Target, a HEPN domain-containing protein: MNEFEICLKERKIVKIKPSIEMIKKEIKNAEYDLARSKESLSKKDYKWASIQAYYSMFHSAKALVLNKGYREKSHYCLLVALRELYIKTDELDKESADDFEMCMDIRQEADYGLTYSSRSAELSVKAAEKLLEAAKSILDKKTLE

Starting antibody Fv: VH: QVQLQESGPGLVKPSETLSLTCTVSGFSSYYLVIHWVRQAPGKGLEWLGVIYDIGIANYNTPFTSRLTISVDTSKNQFSLKLSSVTAADTAVYYCARKSSGIFDHWGQGTLVTVSS VL: EIVLTQSPDFQSVTPKEKVTITCRASQSVDDELHWYQQKPDQSPKLLIKHIFILQSGIPSRFSGSGSGTDFTLTINSLEAEDAATYYCQQSQNGGRTFGQGTKLEIK

In silico complex, binder last:
């Protein structure tokens, strides 16, 4: 039983009939968080920029997983769903899921007082921007079909 | 696949500095995140700290004054230095790779004994 | 800081028995609770991640359950090779804390 099937069995991923409004809301949330992350980066608030970039990626991933008829109940099972539904099928570059995983690790360090650098914040914001653009491209393609 | 190997002297005198190296091979395009964990004989696992391959480190609170973790990214080598050691620092020292909150790859460990 | 308390500290067990080990967190760790097996003179080995996800190559007799603050590792039919020390570990809040360990020995 692979990890996606385990997440389903344990109800950390559930099947759902998504509305287009649910998907659009997640994309709007991803756009909002990305814009805030860029603002935080310009103000040299590297911790906040990194956290906001992660949540932009989180919302982009949720939109993609909703598009396949699923909803996550945990951060880890969202990553599992993204890999199964989009990476395994070559619909999304493996690097996008790997960057999401790294940013998830960085978010987990936030409460421990990790000192964030401009470079780690810049990489996080760039990764979030790339994933959002990929998510929009995938979702727009389905809408046209 | 990822492989980790600890190296360093097995015996260190009290009040001196314990110095270890972790060499990492077999990784792919990920950013490399290395943790140090130790285990005193007959005791449990104790997390010491983390380093990202961009050189940012963070330390467990009891060790913030004595512990330095560093990286040489050109060699994929991660170093640990623990100053002012006592017999309480006698332990097996591990380096471990973290992904998604877990330690999925561990080195074999190296025993460091602090003794006169 | 999050403290993980395992129970029991030690258990002498008979092959084919069902064995249960618990881990209690001082505050919620959501699904960020993981289990490691350590055999004598070996490095820790990841057994279960995120409460219930078995690592590749781990026998199906191992299972994990729980939520929030109370977690359980179960070995449904103990084998002699399962004699080891087991650790829980949390990754919710920056800290990388381990439980104190549970040692299983064969009678």
């Amino acid at each position: 039983m692979n990890e996606f099937e385990i997440c389903l069995k344990e109800r950390k991923i559930v099947k759902i009939k998504p509305s287009i409004e649910m998907i659009k809301k997640e994309i709007k949330n991803a756009e909002y968080d990305l814009a805030r992350s860029k603002e935080s980066l310009s103000k040299k608030d590297y911790k906040w920029a990194s956290i906001q970039a992660y949540y932009s990626m989180f919302h982009s991933a949720k939109a993609l997983v909703l598009n396949k008829g699923y909803r996550e109940k945990s951060h880890y099972c969202l990553l599992v769903a993204l890999r199964e539904l989009y990476i395994k099928t070559d619909e999304l570059d493996k690097e996008s899921a790997d960057d999401f995983e790294m940013c998830m690790d960085i978010r987990q360090e936030a409460d421990y007082g990790l000192t964030y650098s401009s470079r780690s914040a810049e990489l996080s914001v760039k990764a979030a921007e790339k994933l959002l653009e990929a998510a929009k491209s995938i979702l727009d393609k389905k809408t046209l079909e | 696949q990822v492989q980790l190997q600890e190296s360093g002297p097995g015996l260190v005198k009290p009040s001196e500095t314990l110095s270890l190296t972790c060499t990492v091979s077999g990784f792919s395009s990920y950013y490399l995140v290395i943790h140090w964990v130790r285990q005193a004989p007959g005791k449990g696992l104790e997390w010491l700290g983390v380093i990202y391959d961009i050189g940012i480190a963070n330390y467990n609170t009891p060790f913030t004054s004595r512990l330095t973790i560093s990286v040489d990214t050109s060699k994929n080598q991660f170093s640990l230095k623990l100053s002012s050691v006592t017999a309480a620092d006698t332990a097996v020292y591990y380096c471990a790779r973290k992904s998604s909150g877990i330690f999925d790859h561990w080195g074999q460990g190296t025993l460091v004994t602090v003794s006169s | 800081e999050i403290v993980l308390t395992q129970s029991p500290d030690f258990q002498s067990v008979t092959p084919k028995e069902k064995v249960t080990i618990t881990c209690r967190a001082s505050q919620s760790v959501d699904d960020e609770l993981h289990w490691y097996q350590q055999k004598p003179d070996q490095s820790p080995k990841l057994l279960i991640k995120h409460i219930f996800i078995l690592q590749s190559g781990i026998p199906s007799r191992f299972s994990g359950s729980g939520s929030g603050t109370d977690f359980t590792l179960t070995i449904n039919s103990l084998e002699a090779e399962d004699a080891a020390t087991y650790y829980c570990q949390q990754s919710q809040n920056g800290g990388r804390t381990f439980g104190q360990g549970t040692k299983l020995e064969i009678k």

The site combined acidic helices with neighbouring loops. The heavy chain (H:) met Glu101, Asp105, Glu109 and the loop around Leu114, while the light chain (L:) reached Glu3, Tyr76 and Gln108. Target residues carry no prefix, and numbering is sequential along each chain. All structures and outcomes here were computed, not measured. Each trial modified the template, the best design so far, which changed only when a trial improved on it.

## Trial 1

H:glycine 101 to lysine was paired with L:arginine 96 to glycine. H:Gly101 had hydrogen-bonded to Asp105 through its backbone, and L:Arg96 had formed a salt bridge with Glu109. The pair was predicted to be damaging. H:Lys101 kept the bond but sat near Arg107, and the salt bridge vanished. Repulsion, lost charge pairing or both may have contributed.

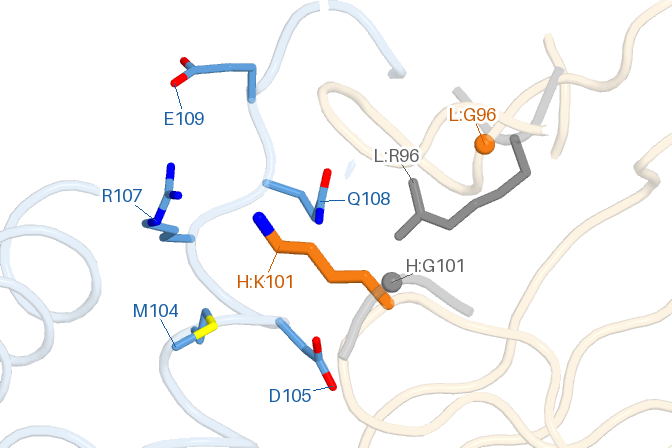
H:Gly101 to lysine and L:Arg96 to glycine (old side chains gray, new orange), with target Asp105, Arg107 and Glu109 in blue. Here and below, any dashes link polar atoms that lie close in one sampled model; only those that persist from model to model count as bonds in the text.

## Trial 2

L:serine 91 to isoleucine and L:glycine 95 to arginine replaced CDR-L3 residues that grazed Gln108 and Tyr112, respectively. The swaps were predicted to be tolerated, without gain. L:Ile91 still only brushed Gln108 and L:Arg95 found no lasting partner, probably explaining the small effect.

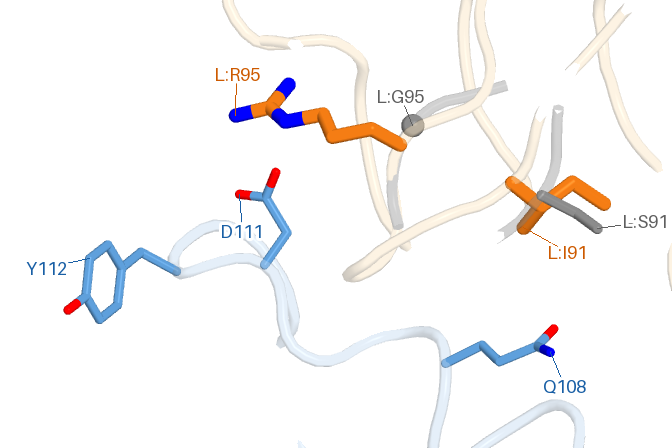
L:Ser91 to isoleucine and L:Gly95 to arginine, with Gln108 and Tyr112.

## Trial 3

H:tyrosine 52 to tryptophan accompanied H:glycine 101 to proline. The tyrosine had rested against Glu109 and Leu114, and the glycine had bonded to Asp105. This combination was predicted to be damaging. H:Trp52 shifted to Met102, Asp105 and Ile106, while H:Ser100 and H:Pro101 both lost backbone bonds to Asp105. Proline, which lacks an amide hydrogen, may have disrupted CDR-H3.

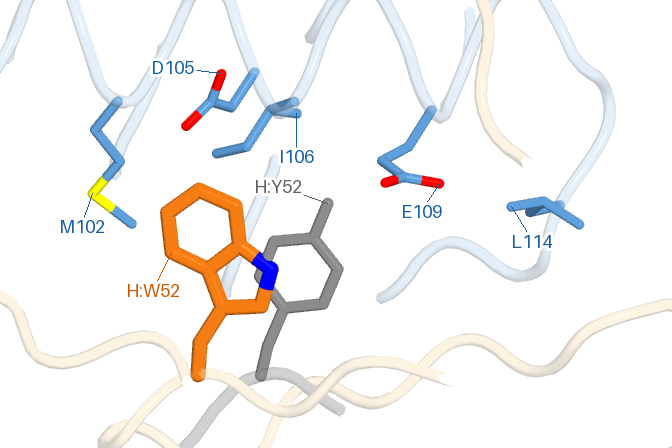
H:Tyr52 to tryptophan, with Met102, Ile106, Glu109 and Leu114.

## Trial 4

The swaps were H:tyrosine 59 to isoleucine, at a glancing contact with Tyr112, and L:isoleucine 53 to glutamate, against Glu3 and Tyr76. Together they were predicted to be damaging. H:Ile59 made no stable contact. L:Glu53 hydrogen-bonded to Tyr76, but repulsion from nearby Glu3 may have outweighed that.

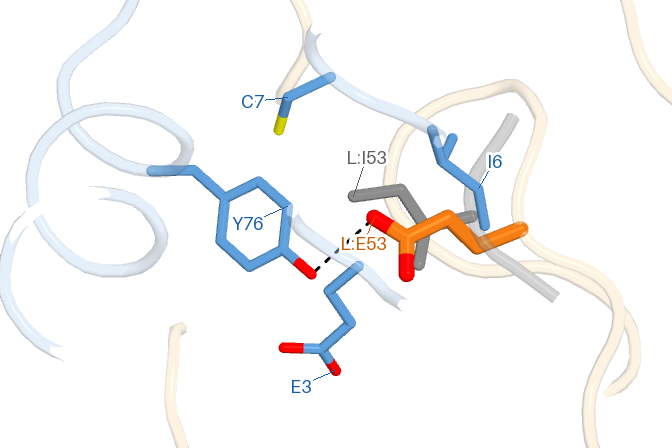
L:Ile53 to glutamate, with Glu3, Ile6 and Tyr76.

## Trial 5

H:histidine 35 to asparagine came with L:histidine 50 to leucine. The former histidine had skimmed Glu109, and the latter had leaned on Tyr76. The predicted effect was damaging. H:Asn35 lost contact, L:Leu50 stayed on Tyr76, and L:Asp31 lost its bond to Ser74. No single cause stood out.

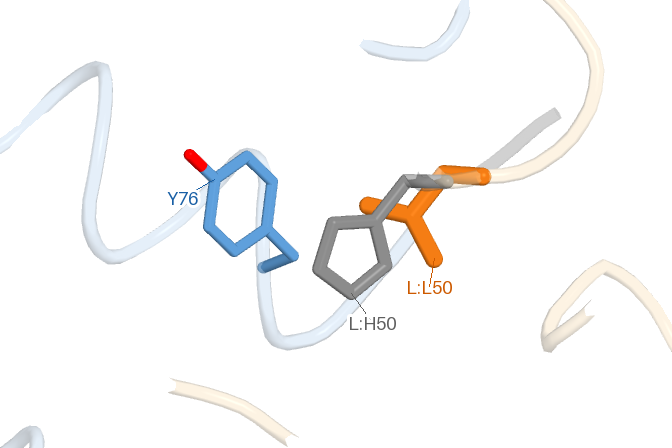
L:His50 to leucine, with Tyr76.

## Trial 6

L:serine 91 to glutamate and L:glycine 94 to lysine both fell beside Gln108, which the serine had brushed and the glycine had bonded backbone to backbone. The result was predicted to be damaging. The L:Lys94 backbone bonded to Tyr112 instead, and L:Glu91 approached Glu109, suggesting charge repulsion.

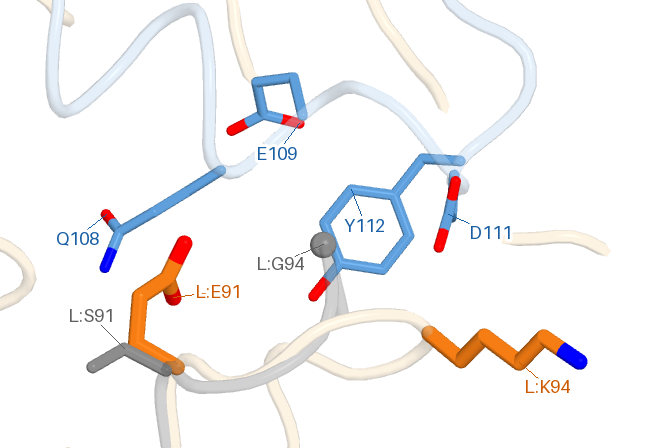
L:Ser91 to glutamate and L:Gly94 to lysine near Gln108, Glu109 and Tyr112, with the old binder overlaid on the new pose.

## Trial 7

H:tyrosine 30 to histidine joined H:isoleucine 54 to leucine. The tyrosine had lacked a consistent partner, and the isoleucine had grazed Ser117, Arg119 and Ser120. Predicted to be advantageous, both swaps entered the template. The H:His30 backbone bonded to Arg119 and H:Leu54 settled against that residue, plausibly tightening a loose edge.

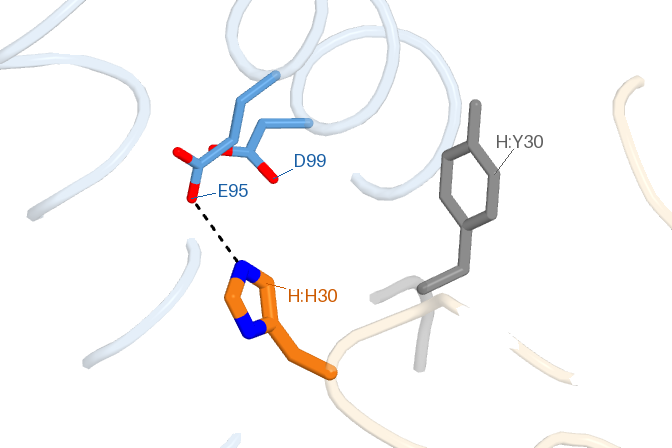
H:Tyr30 to histidine near Glu95 and Asp99, with the old binder overlaid on the new pose.

## Trial 8

H:asparagine 58 to phenylalanine altered a contact with Leu114, and L:isoleucine 53 to tryptophan altered contacts with Glu3 and Tyr76. The pair was predicted to be severely damaging. H:Phe58 added Glu109 and Tyr116, while L:Trp53 left Glu3 for Ile6, Cys7 and Cys77, keeping Tyr76. L:Phe52 lost Lys12, so the extra bulk may have disturbed the fit.

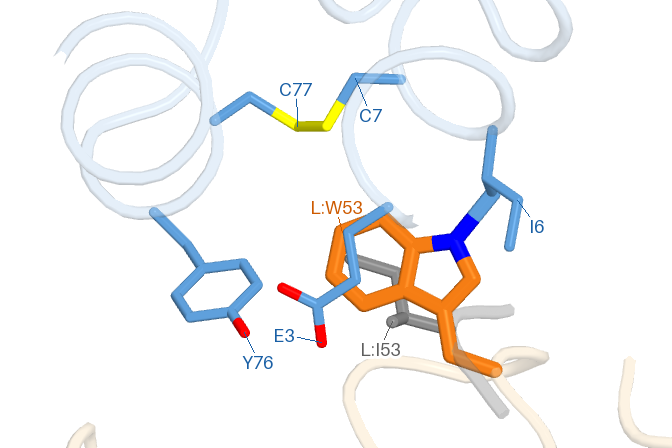
L:Ile53 to tryptophan, with Glu3, Ile6, Cys7, Tyr76 and Cys77.

## Trial 9

H:alanine 57 to leucine was tried with L:aspartate 31 to asparagine. The alanine had made no lasting contact, and the aspartate had bonded to Ser74. This design was predicted to be advantageous and became the template. H:Leu57 bonded backbone to backbone with Thr115, and L:Asn31 bonded to Lys12 while touching Ser74. New backbone bonds from H:Asp53 to Arg119 and H:Leu54 to Ser117 suggested a better-seated CDR-H2.

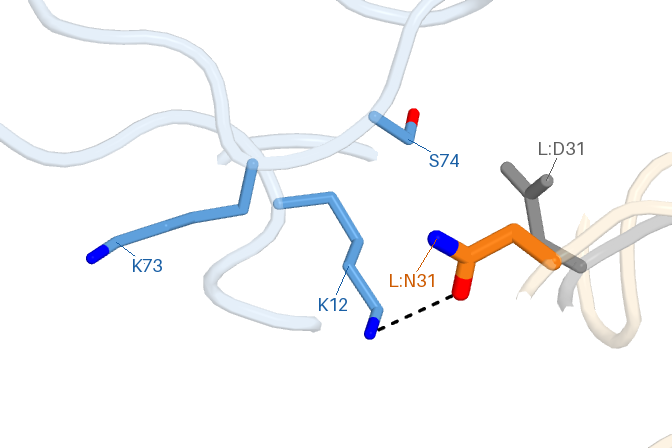
L:Asp31 to asparagine, with Lys12 and Ser74.

## Trial 10

H:asparagine 58 to isoleucine and L:histidine 50 to lysine replaced residues lying against Leu114 and Tyr76, respectively. The change was predicted to be damaging. Both contacts survived, and H:Ile58 also reached Glu109 and Tyr112. However, H:Leu57 lost its bond to Thr115, a possible cost.

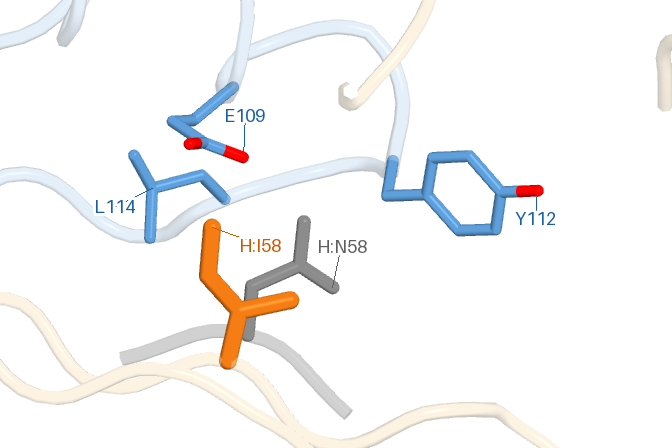
H:Asn58 to isoleucine, with Glu109, Tyr112 and Leu114.

## Trial 11

H:isoleucine 56 to tyrosine accompanied L:asparagine 31 to glutamine. The isoleucine had touched Ile106 and Ser120, and the asparagine Lys12 and Ser74. The swaps were predicted to be tolerated, leaving the template unchanged. H:Tyr56 spread along Leu114 to Tyr116 and bonded to Ser120, while L:Gln31 bonded to Ser74 instead of Lys12. Losing the H:Asp53 bond to Arg119 perhaps offset any gain.

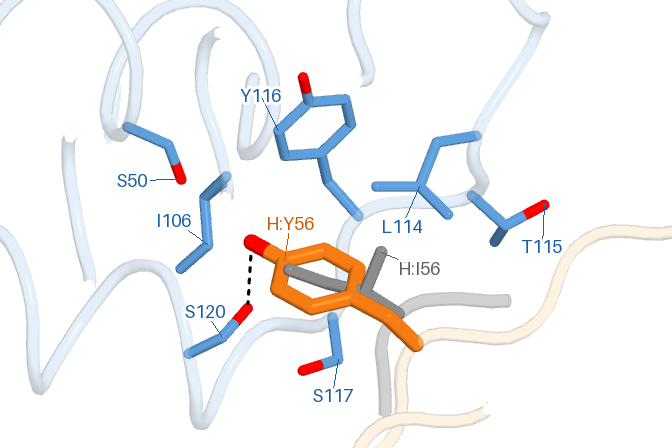
H:Ile56 to tyrosine, with Ile106, Leu114, Tyr116 and Ser120.

## Trial 12

H:valine 33 to isoleucine was combined with H:isoleucine 56 to asparagine. The valine had lacked a firm contact, while H:Ile56 had met Ile106 and Ser120. The pair was predicted to be advantageous and was carried forward. H:Ile33 reached Asp105, and H:Asn56 touched Leu114 and hydrogen-bonded to Ser117 and Ser120. Longer reach, an amide suited to serine hydroxyls, or both probably helped.

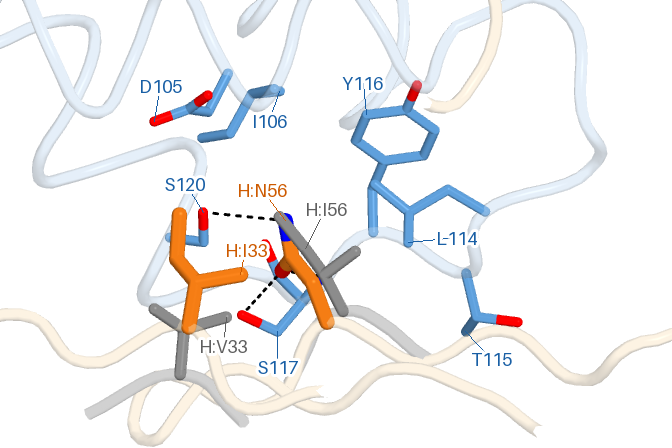
H:Val33 to isoleucine and H:Ile56 to asparagine, with Asp105, Ser117 and Ser120.

## Trial 13

H:glycine 101 to leucine came with L:phenylalanine 52 to leucine. The glycine had bonded to Asp105, and the ring had covered Ile6, Glu10 and Lys12. The predicted effect was severely damaging. H:Leu101 touched Asp105 and Gln108 without the backbone bond, L:Leu52 retained only Ile6, and H:Asn56 lost its bonds to Ser117. Crowding in CDR-H3 and reduced coverage by CDR-L2 were plausible causes.

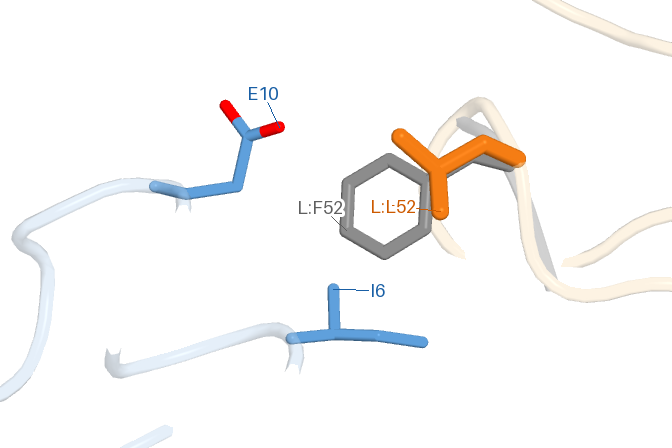
L:Phe52 to leucine near Ile6 and Glu10, with the old binder overlaid on the new pose.

## Trial 14

H:serine 29 to asparagine changed a residue without a stable partner, and L:histidine 50 to tryptophan changed one resting on Tyr76. Together they were predicted to be damaging. H:Asn29 remained unengaged and L:Trp50 kept Tyr76. L:Glu32 gained a salt bridge to Arg107 while L:Ile53 lost Ile6, so the contacts gave no clear explanation.

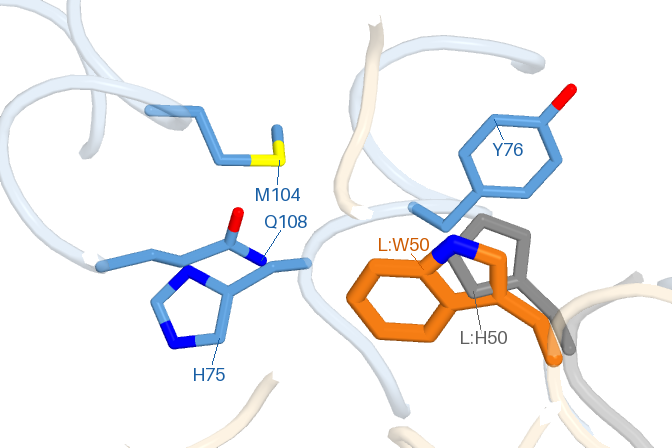
L:His50 to tryptophan, with His75, Tyr76, Met104 and Gln108.

## The resulting design

The best design, predicted to be far better than the start, combined trials 7, 9 and 12: VH: QVQLQESGPGLVKPSETLSLTCTVSGFSSHYLIIHWVRQAPGKGLEWLGVIYDLGNLNYNTPFTSRLTISVDTSKNQFSLKLSSVTAADTAVYYCARKSSGIFDHWGQGTLVTVSS VL: EIVLTQSPDFQSVTPKEKVTITCRASQSVDNELHWYQQKPDQSPKLLIKHIFILQSGIPSRFSGSGSGTDFTLTINSLEAEDAATYYCQQSQNGGRTFGQGTKLEIK

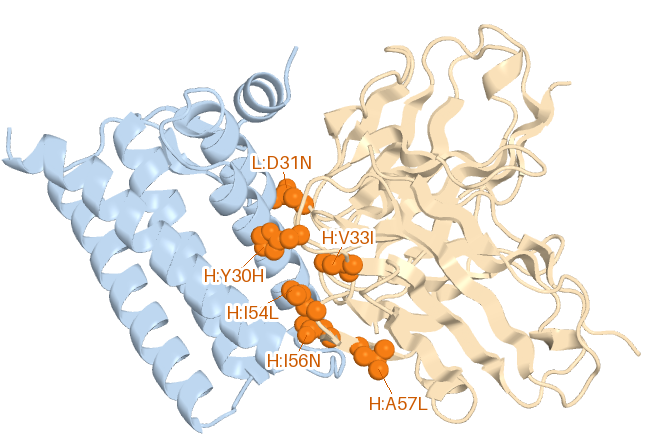
The final complex, with the target pale blue, the binder pale orange and changed side chains as orange spheres.

Because swaps came in pairs, individual preferences remained inferences. The predictions favored keeping the polar core: H:Lys98 against Glu109, H:Ser99 and H:Ser100 bonding to Glu101, and a compact H:Gly101 at Asp105. They also favored keeping L:Lys49 against Glu3, L:His50 and L:Ile53 around Tyr76, and an aromatic L:Phe52 over Ile6.

Predicted gains centred on CDR-H2 along Leu114 to Ser120, with H:Leu54 for packing, H:Asn56 for hydrogen bonding and H:Leu57 for backbone pairing, accompanied by H:His30, H:Ile33 and L:Asn31. The predictions disfavored designs that placed acids beside Glu3 or Glu109, enlarged H:Gly101, replaced L:His50 or made H:Asn58 hydrophobic.